# A nanobody on the helices of FAM136A

Let's begin with the starting design, a nanobody of 118 residues that sat against a helical surface of FAM136A from Xenopus laevis.

The target sequence: MAEEHQNRLQNAVDSMVKSLERDNIRKMQGKMFRCSAQCCEDNGASMQQVHHCIERCHTPLAQAQSLVTTELERFQNRLSRCTMNCSDQAKDAFDSGSKEAQVKAQLEGCVIKCAEEHMNLIPSMTKKLKDALAQADK

The starting nanobody: QWQLVESGGGLVQAGGSLRLSCTASGFSVGITQMGWYRQTAGNEREWVAFISSSGSTYYADSVKGRFTISRDNAKNTVYLQMNSLKPEDTAVYYCAAKGWSRYLKDHWGQGTPVTVSS

Modelled complex:
Amino acid sequence: MAEEHQNRLQNAVDSMVKSLERDNIRKMQGKMFRCSAQCCEDNGASMQQVHHCIERCHTPLAQAQSLVTTELERFQNRLSRCTMNCSDQAKDAFDSGSKEAQVKAQLEGCVIKCAEEHMNLIPSMTKKLKDALAQADK
Amino acid sequence: QWQLVESGGGLVQAGGSLRLSCTASGFSVGITQMGWYRQTAGNEREWVAFISSSGSTYYADSVKGRFTISRDNAKNTVYLQMNSLKPEDTAVYYCAAKGWSRYLKDHWGQGTPVTVSS
């Protein structure tokens, strides 16, 4: 039950990342390769100059990947805090004499609620990331 | 922040037993995919055992029947009970927690060395 909801949330986040790759990151990657190819066309440039030119071409893509990873880490930490609170509540209930079956059901329901609440964040997180990726592409 | 600390390693005679512990902070082991890996010098880390978020356990063929992974949610700790140890089990053992998204890195402990003497 809780595992099913967690899997749905993970799949939704994976779908968001795939959409960001298809719609935004892939275009930036194409720009990076074209930019890099131009760096190699100057037969008079030193090896160091060509390397530096190529490094500059990679900066927008690296920034885009970092933005996505940072937001996913923030999302994971937020989910972790929610589910840690569920575990604390279940421990308190067990210590107070609640039956093991009741405590297990309470924990599972709490974790499901965490997953549902975080599912609701995906649309705004997607918009935030798309806007940030569009800015990084400038 | 997610942190993992392994303990319980040491020197043991062949045929003996050890129990490794991995204490987590920043997340609950009871709902996280956790694993044990081992590494010898100059080699890649080898998967040993895995416990899913639902509590299902899986083992590498080389350790099946000898090793048991388990967890204690109250102590936020994952264990590796290693029985019938062989010299080839000598390695540094690492605890790992899978990032919740496939696009996030796994988290690793510092490792605990295990030496099995013949």

Every structure and binding outcome here was computed, and none was measured. Residues are numbered sequentially along each chain, without an antibody numbering scheme.

The binder's CDR3 loop formed the middle of the interface. Its W100 lay against target L9, Q10, V13, F75, Q76 and L79, with backbone hydrogen bonds to both glutamines. Binder R102 made a salt bridge with target D14, Y103 rested on target D14 and V17, and L104 covered target L72, E73 and Q76.

Around that loop, I31 in CDR1 leaned on target T83. Hydrogen bonds ran from framework W2 to target S80, from CDR1's S28 to target S87, and from CDR2's S54 to target E3. Each round made one or more swaps in the best binder so far, which I'll call the baseline.

## CDR3 and its neighbours

Round 1 paired F27→W in CDR1 with W100→F in CDR3. The predicted affinity of this variant, set against the baseline, came out about even. The smaller ring at 100 kept most of tryptophan's contacts but let go of target V13, while W27 settled onto target S80. Binder R102 also lost its salt bridge. Gains and losses may have cancelled, and the starting design stayed.

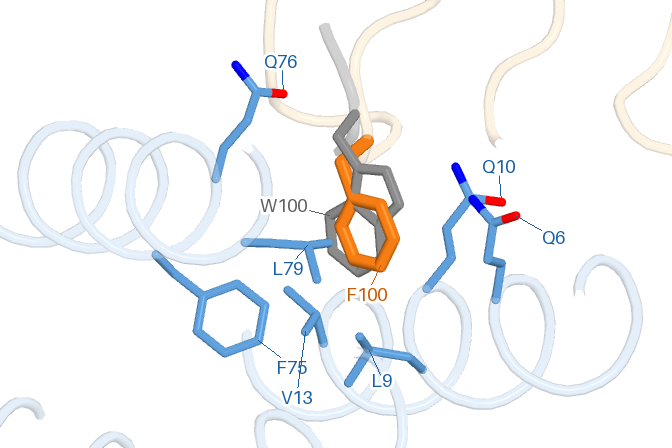
W100→F among target L9, Q10, V13, F75, Q76 and L79, with the old side chain gray, the new one orange and target residues blue. Throughout, dashed lines are the polar contacts of just the one model drawn; the text counts only contacts that most of the models share.

Round 2 combined F27→Y in CDR1 with L104→W and H107→T in CDR3. Together they seemed to diminish predicted affinity sharply. The variant could not be placed reliably, so its contacts explain nothing. Of the replaced residues, only L104 had been well engaged, and tryptophan may have been too bulky there.

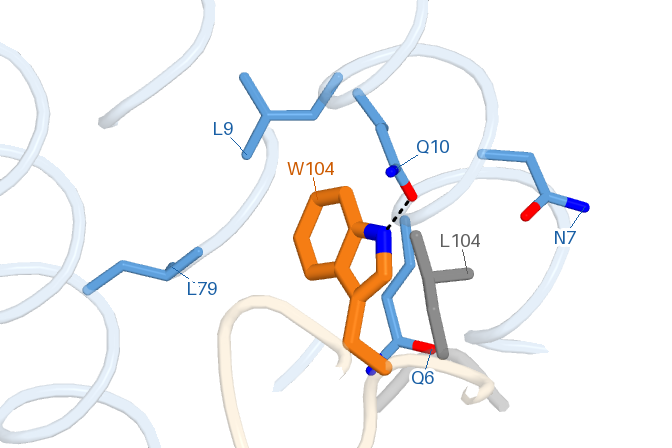
L104→W, with the old binder laid onto the new pose, near target Q6, N7, L9, Q10 and L79.

Round 3 made W100→L and L104→F, both in CDR3. The prediction was that this variant would probably bind less tightly than the baseline. Both original side chains had lain against the target helix carrying Q76, but the new pose was uncertain, and neither swap could be singled out.

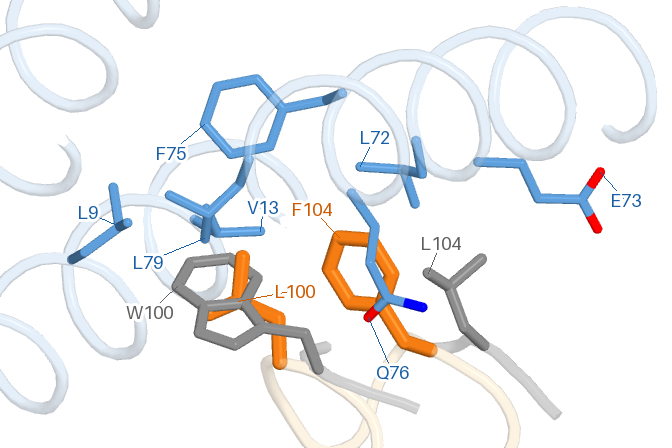
W100→L and L104→F with target L9, V13, L72, E73, F75, Q76 and L79.

Round 4 tried Y103→L alone in CDR3. Applied to this binder, it was predicted to be highly detrimental to binding. No dependable pose emerged. Tyrosine had spanned target D14 and V17, and I would infer that its broad ring and polar tip suited that partly charged, partly greasy patch better than leucine did.

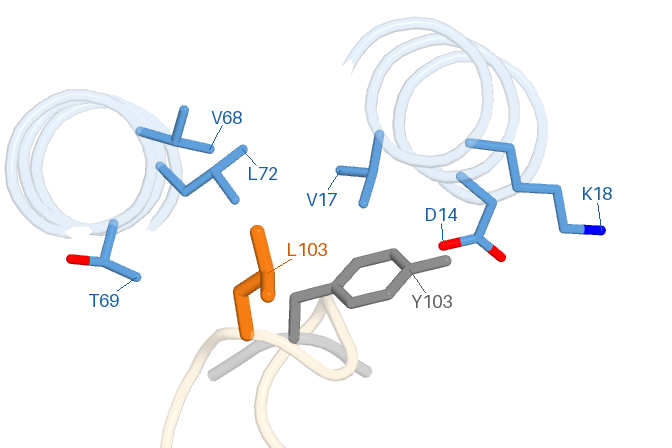
Y103→L near target D14, V17, K18, V68, T69 and L72.

## Across the three loops

Round 5 changed every loop, with I31→K in CDR1, S53→K in CDR2 and W100→N in CDR3. Computed affinity came out far behind the baseline's, and the binder's position was unresolved. Small, polar asparagine would be a poor cover for target L9, F75 and L79, where tryptophan had lain, though either new lysine could also have contributed.

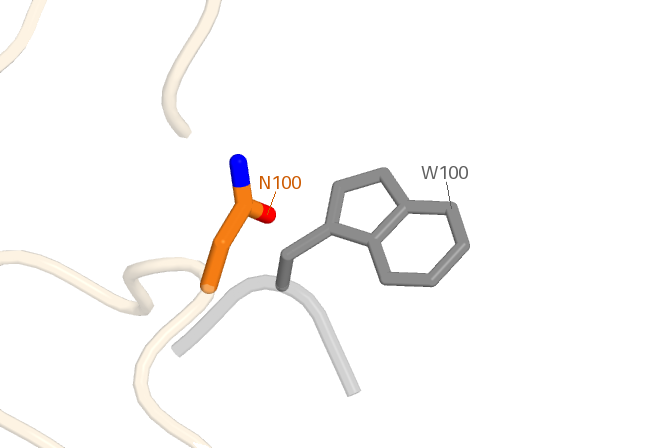
W100→N, with the old binder laid onto the new pose and no target residue close enough to draw.

Round 6 brought S53→Y in CDR2 and R102→H in CDR3, which appeared to lower modelled affinity. Histidine is shorter than arginine and mostly neutral, so it would be unlikely to keep the salt bridge to target D14. Tyrosine added bulk where serine had only grazed target E3 and Q6. Without a trustworthy pose, both explanations stayed open.

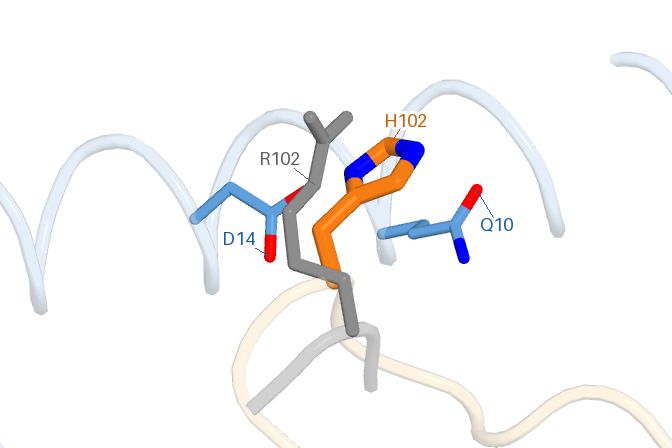
R102→H beside target Q10 and D14.

Round 7 combined I31→F and Q33→K in CDR1 with W100→L in CDR3. This variant was expected to bind far more tightly than the baseline, and it took over that role. Where isoleucine had touched target T83, F31 reached the hydrophobic target residues L107 and V111, and its backbone bonded to target Q6. K33 donated a hydrogen bond to target Q10, whereas glutamine had lacked a steady partner.

L100 kept most of tryptophan's packing, but lost target V13 and the backbone bond to target Q10. The new contacts point toward CDR1 as the source of the gain, although no swap was tested alone.

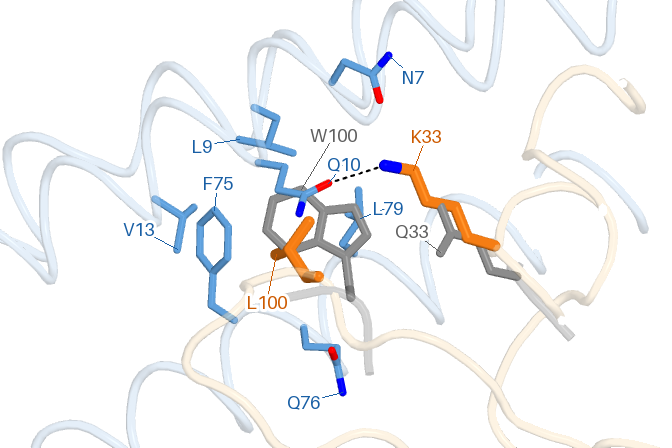
W100→L and Q33→K with target N7, L9, Q10, V13, F75, Q76 and L79.

Round 8 made F31→N in CDR1, S54→K in CDR2 and Y103→I in CDR3. The set was predicted to be very harmful to binding. N31 stayed with target Q6 but left L107 and V111, K54 lost serine's side-chain hydrogen bond to target E3, and I103 traded target D14 and K18 for T69 and L72. Removing the aromatic rings plausibly cost more than the new contacts returned.

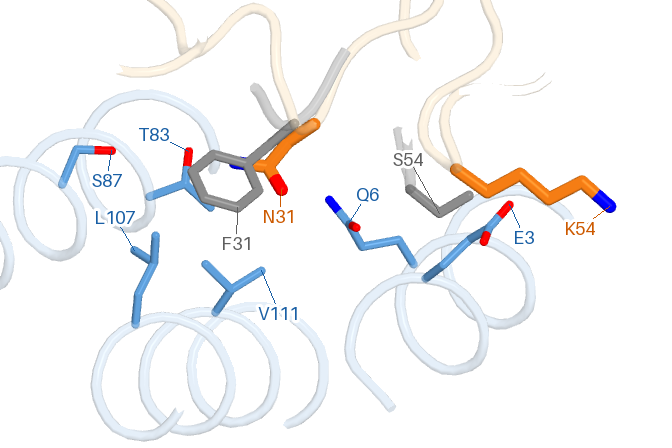
F31→N and S54→K with target E3, Q6, T83, S87, L107 and V111.

Round 9 paired K33→H in CDR1 with R102→Y in CDR3. Set against the baseline, predicted affinity fell far behind. H33 still bonded to target Q10, but Y102 lay on target V17, giving up both the salt bridge and the backbone bond to target D14. That is a likely cause, though binder S54 also lost its bonds to target E3.

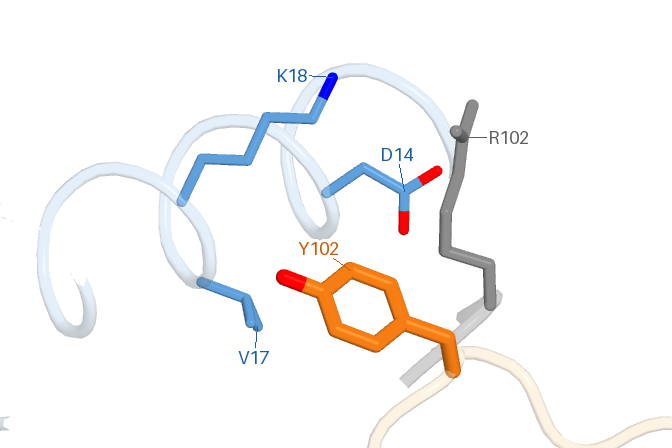
R102→Y near target D14, V17 and K18.

## CDR1 beside target S80 to S87

Round 10 tried S28→L alone in CDR1. It seemed to enhance predicted affinity, and it was carried forward. In the outgoing baseline, serine had only brushed target M84 and S87, whereas leucine packed against both and against target T83. The larger, nonpolar side chain presumably buried surface that serine had left open.

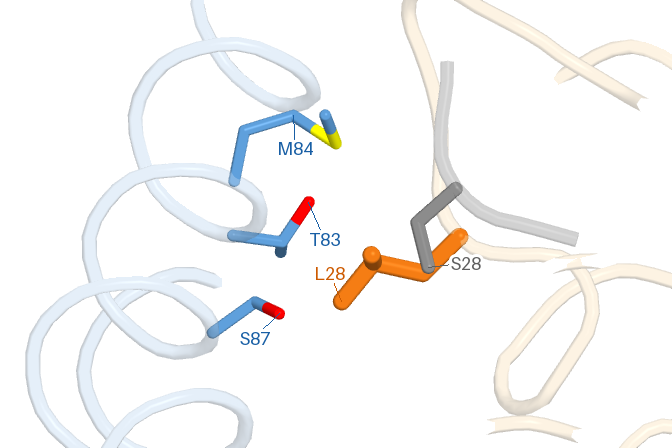
S28→L beside target T83, M84 and S87.

Round 11 made G26→N, also in CDR1. The variant was expected to bind about as well as the baseline, and it was not kept. Glycine and asparagine alike only skimmed target S80 and M84, so the added amide apparently had little to do at this edge.

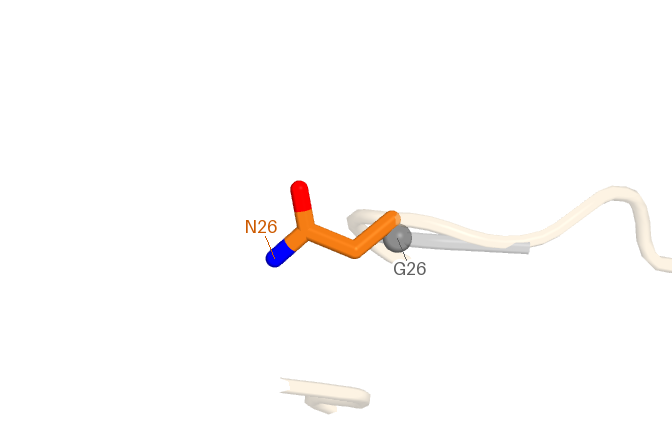
G26→N, with no target residue close enough to draw.

Round 12 combined L28→I in CDR1, S53→I in CDR2 and R102→S in CDR3. These were predicted to be roughly neutral for binding, so the baseline stood. I28 kept target T83 and M84 but lost S87, while I53 extended from target E3 to Q6.

Now notice S102. It could form no salt bridge, yet it hydrogen-bonded to target Q10 and D14 and kept the backbone bond to D14. Polar contact with that aspartate may matter more than charge itself, although I53 could have offset a loss.

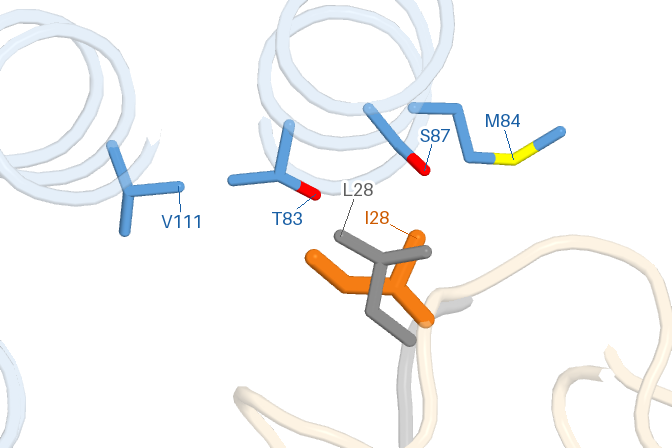
L28→I with target T83, M84, S87 and V111.

## CDR3 beside target Q10 and D14

Round 13 tested S101→K alone in CDR3. Its modelled affinity came out far behind the baseline's. You might expect lysine to suit a nearby aspartate, but serine's hydrogen bond to target D14 vanished and no salt bridge replaced it. K101 made a backbone bond to target Q10, while binder K33 lost its bond to that residue and F31 lost its bond to target Q6 and its packing on L107. The long side chain may have disturbed how both loops sat.

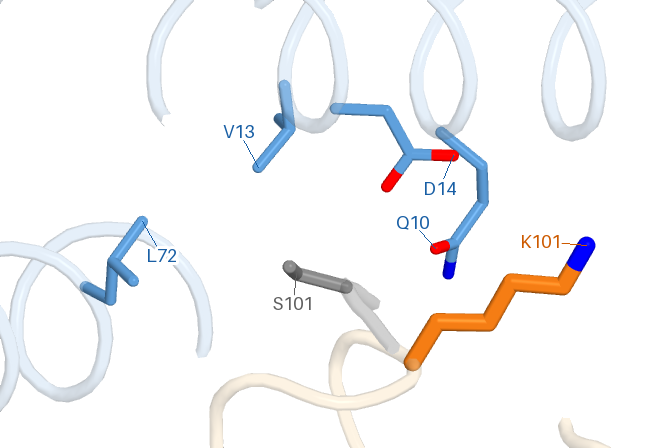
S101→K among target Q10, V13, D14 and L72.

Round 14 made L100→F next door, which seemed to leave computed affinity intact. Phenylalanine added packing on target Q10, V13 and L79, but binder K33 lost its bond to target Q10, and R102 its backbone bond to target D14. Wider coverage apparently came at the neighbours' expense, and leucine stayed.

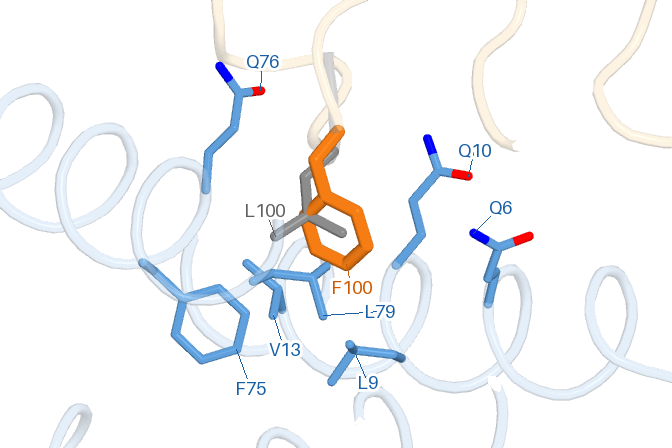
L100→F among target Q6, L9, Q10, V13, F75, Q76 and L79.

## The flanks of the interface

Round 15 paired L28→Y in CDR1 with S52→E in CDR2. The variant was expected to bind slightly more tightly, and it became the baseline. Y28 gave up target M84 but reached L107 and V111, while binder F31 left target L107 and gained T83 and A115. Binder K33 added a bond to target N7.

E52, however, put a negative charge near target E3, which serine had scarcely met. Better packing may have outweighed some repulsion, so being carried forward did not show that glutamate helped.

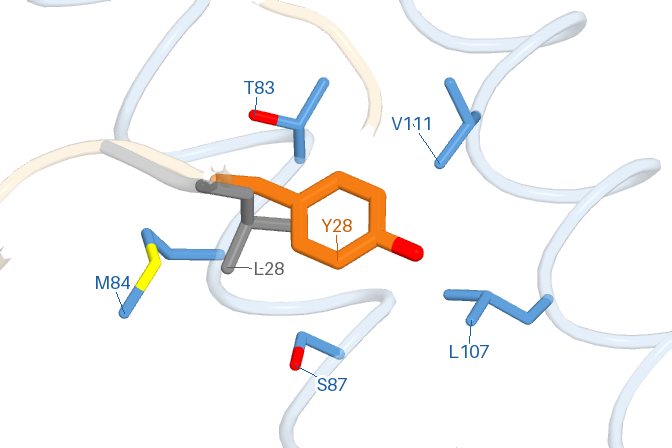
L28→Y with target T83, M84, S87, L107 and V111.

Round 16 made Y28→M, F31→I and K33→Q, all in CDR1. Applied to this baseline, they were predicted to be detrimental to binding. Methionine kept tyrosine's partners, but I31 held only target T83 and V111, and Q33 lost lysine's bonds to target N7 and Q10. That suggests the cost lay in returning positions 31 and 33 to their starting residues.

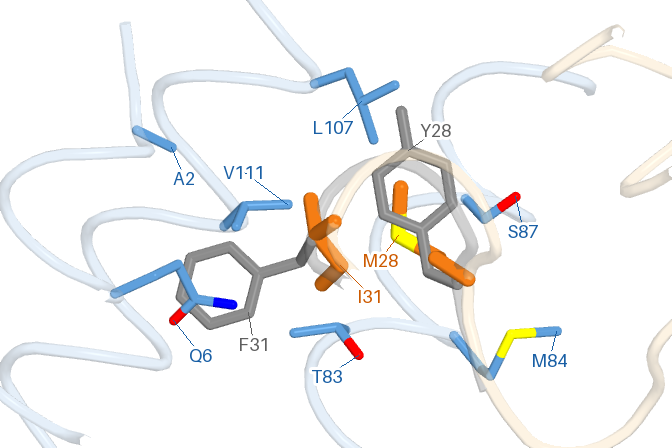
F31→I and Y28→M with target A2, Q6, T83, M84, S87, L107 and V111.

Round 17 combined G26→L in CDR1 with Y103→W and L104→S in CDR3. Predicted affinity trailed the baseline's by a wide margin. L26 remained peripheral, W103 kept target V17 but lost D14, and S104 hardly reached the target L72, E73 and Q76 surface that leucine had covered. The CDR3 swaps were therefore the likelier causes.

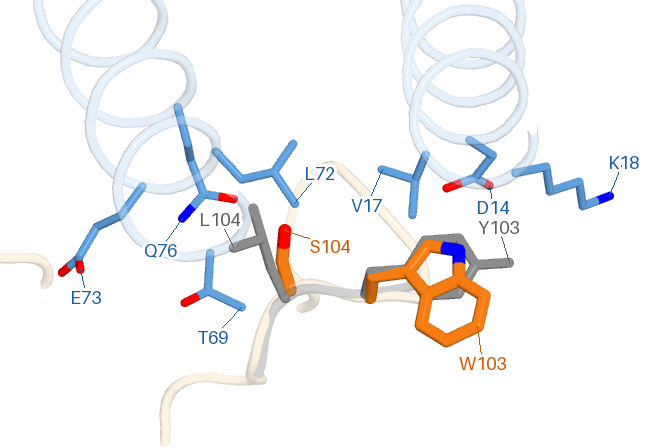
Y103→W and L104→S with target D14, V17, K18, T69, L72, E73 and Q76.

Round 18 made Y28→V, T32→Y and K33→Q in CDR1. They appeared to diminish modelled affinity greatly, and the binder moved on the target. V28 retained only target T83, and Q33 merely grazed target Q10. Y32 lay against target Q76, whereas threonine had been near target Q6. Shorter reach, lost hydrogen bonds and new bulk could each have contributed.

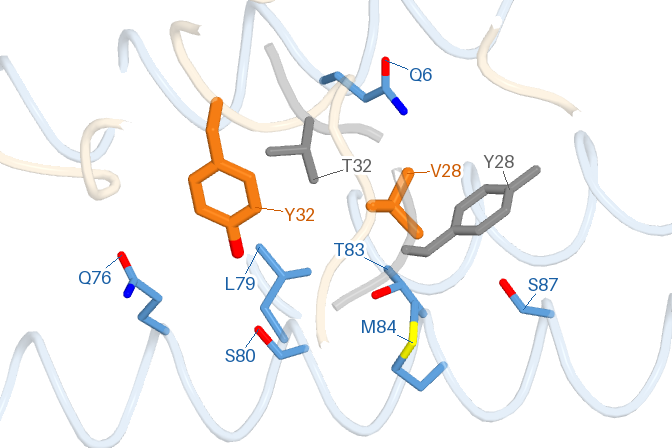
Y28→V and T32→Y with target Q6, Q76, L79, S80, T83, M84 and S87.

## The whole interface

The best design overall came from round 15, and it carried S28→Y, I31→F, Q33→K, S52→E and W100→L. It was predicted to bind far better than the start, with a confidently modelled interface.

Its sequence: QWQLVESGGGLVQAGGSLRLSCTASGFYVGFTKMGWYRQTAGNEREWVAFIESSGSTYYADSVKGRFTISRDNAKNTVYLQMNSLKPEDTAVYYCAAKGLSRYLKDHWGQGTPVTVSS

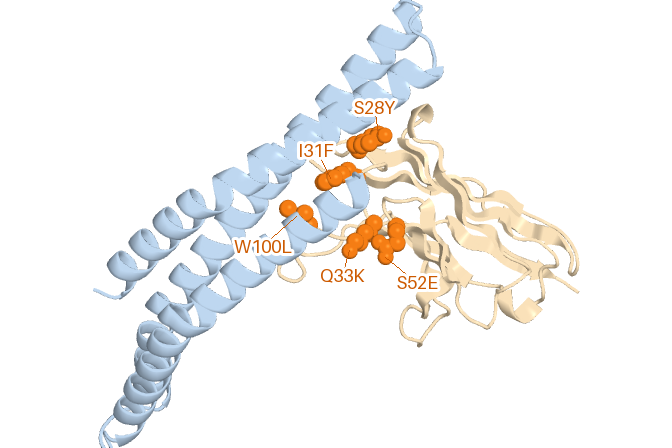
The final complex, with the target pale blue, the binder pale orange and side chains that differ from the start as orange spheres.

So what does this target want? In CDR1, the predictions favor large side chains with nonpolar surface: leucine or tyrosine at 28 and phenylalanine at 31, facing the target patch around T83, L107 and V111. They also favor a long hydrogen-bond donor, lysine, at 33 to reach target N7 and Q10. Of these choices, only leucine at 28 was tested alone. Binder W2 and S54 supply outlying hydrogen bonds to target S80 and E3.

In CDR3, they favor a hydrophobic residue at 100 against target L9, F75 and L79, where leucine served as well as phenylalanine. Target D14 is best met by a small serine at 101 and a polar partner at 102, either arginine or perhaps serine. Tyrosine at 103 and leucine at 104 complete the cover over target V17 and L72.

The predictions argue most directly against lysine at 101 and leucine at 103. From combined swaps, they also caution against small polar residues at 31, 100 or 104, rings at 102 or 104, and other replacements for Y103. Throughout, they favor side chains that fill their own patch while leaving their neighbours' hydrogen bonds in place.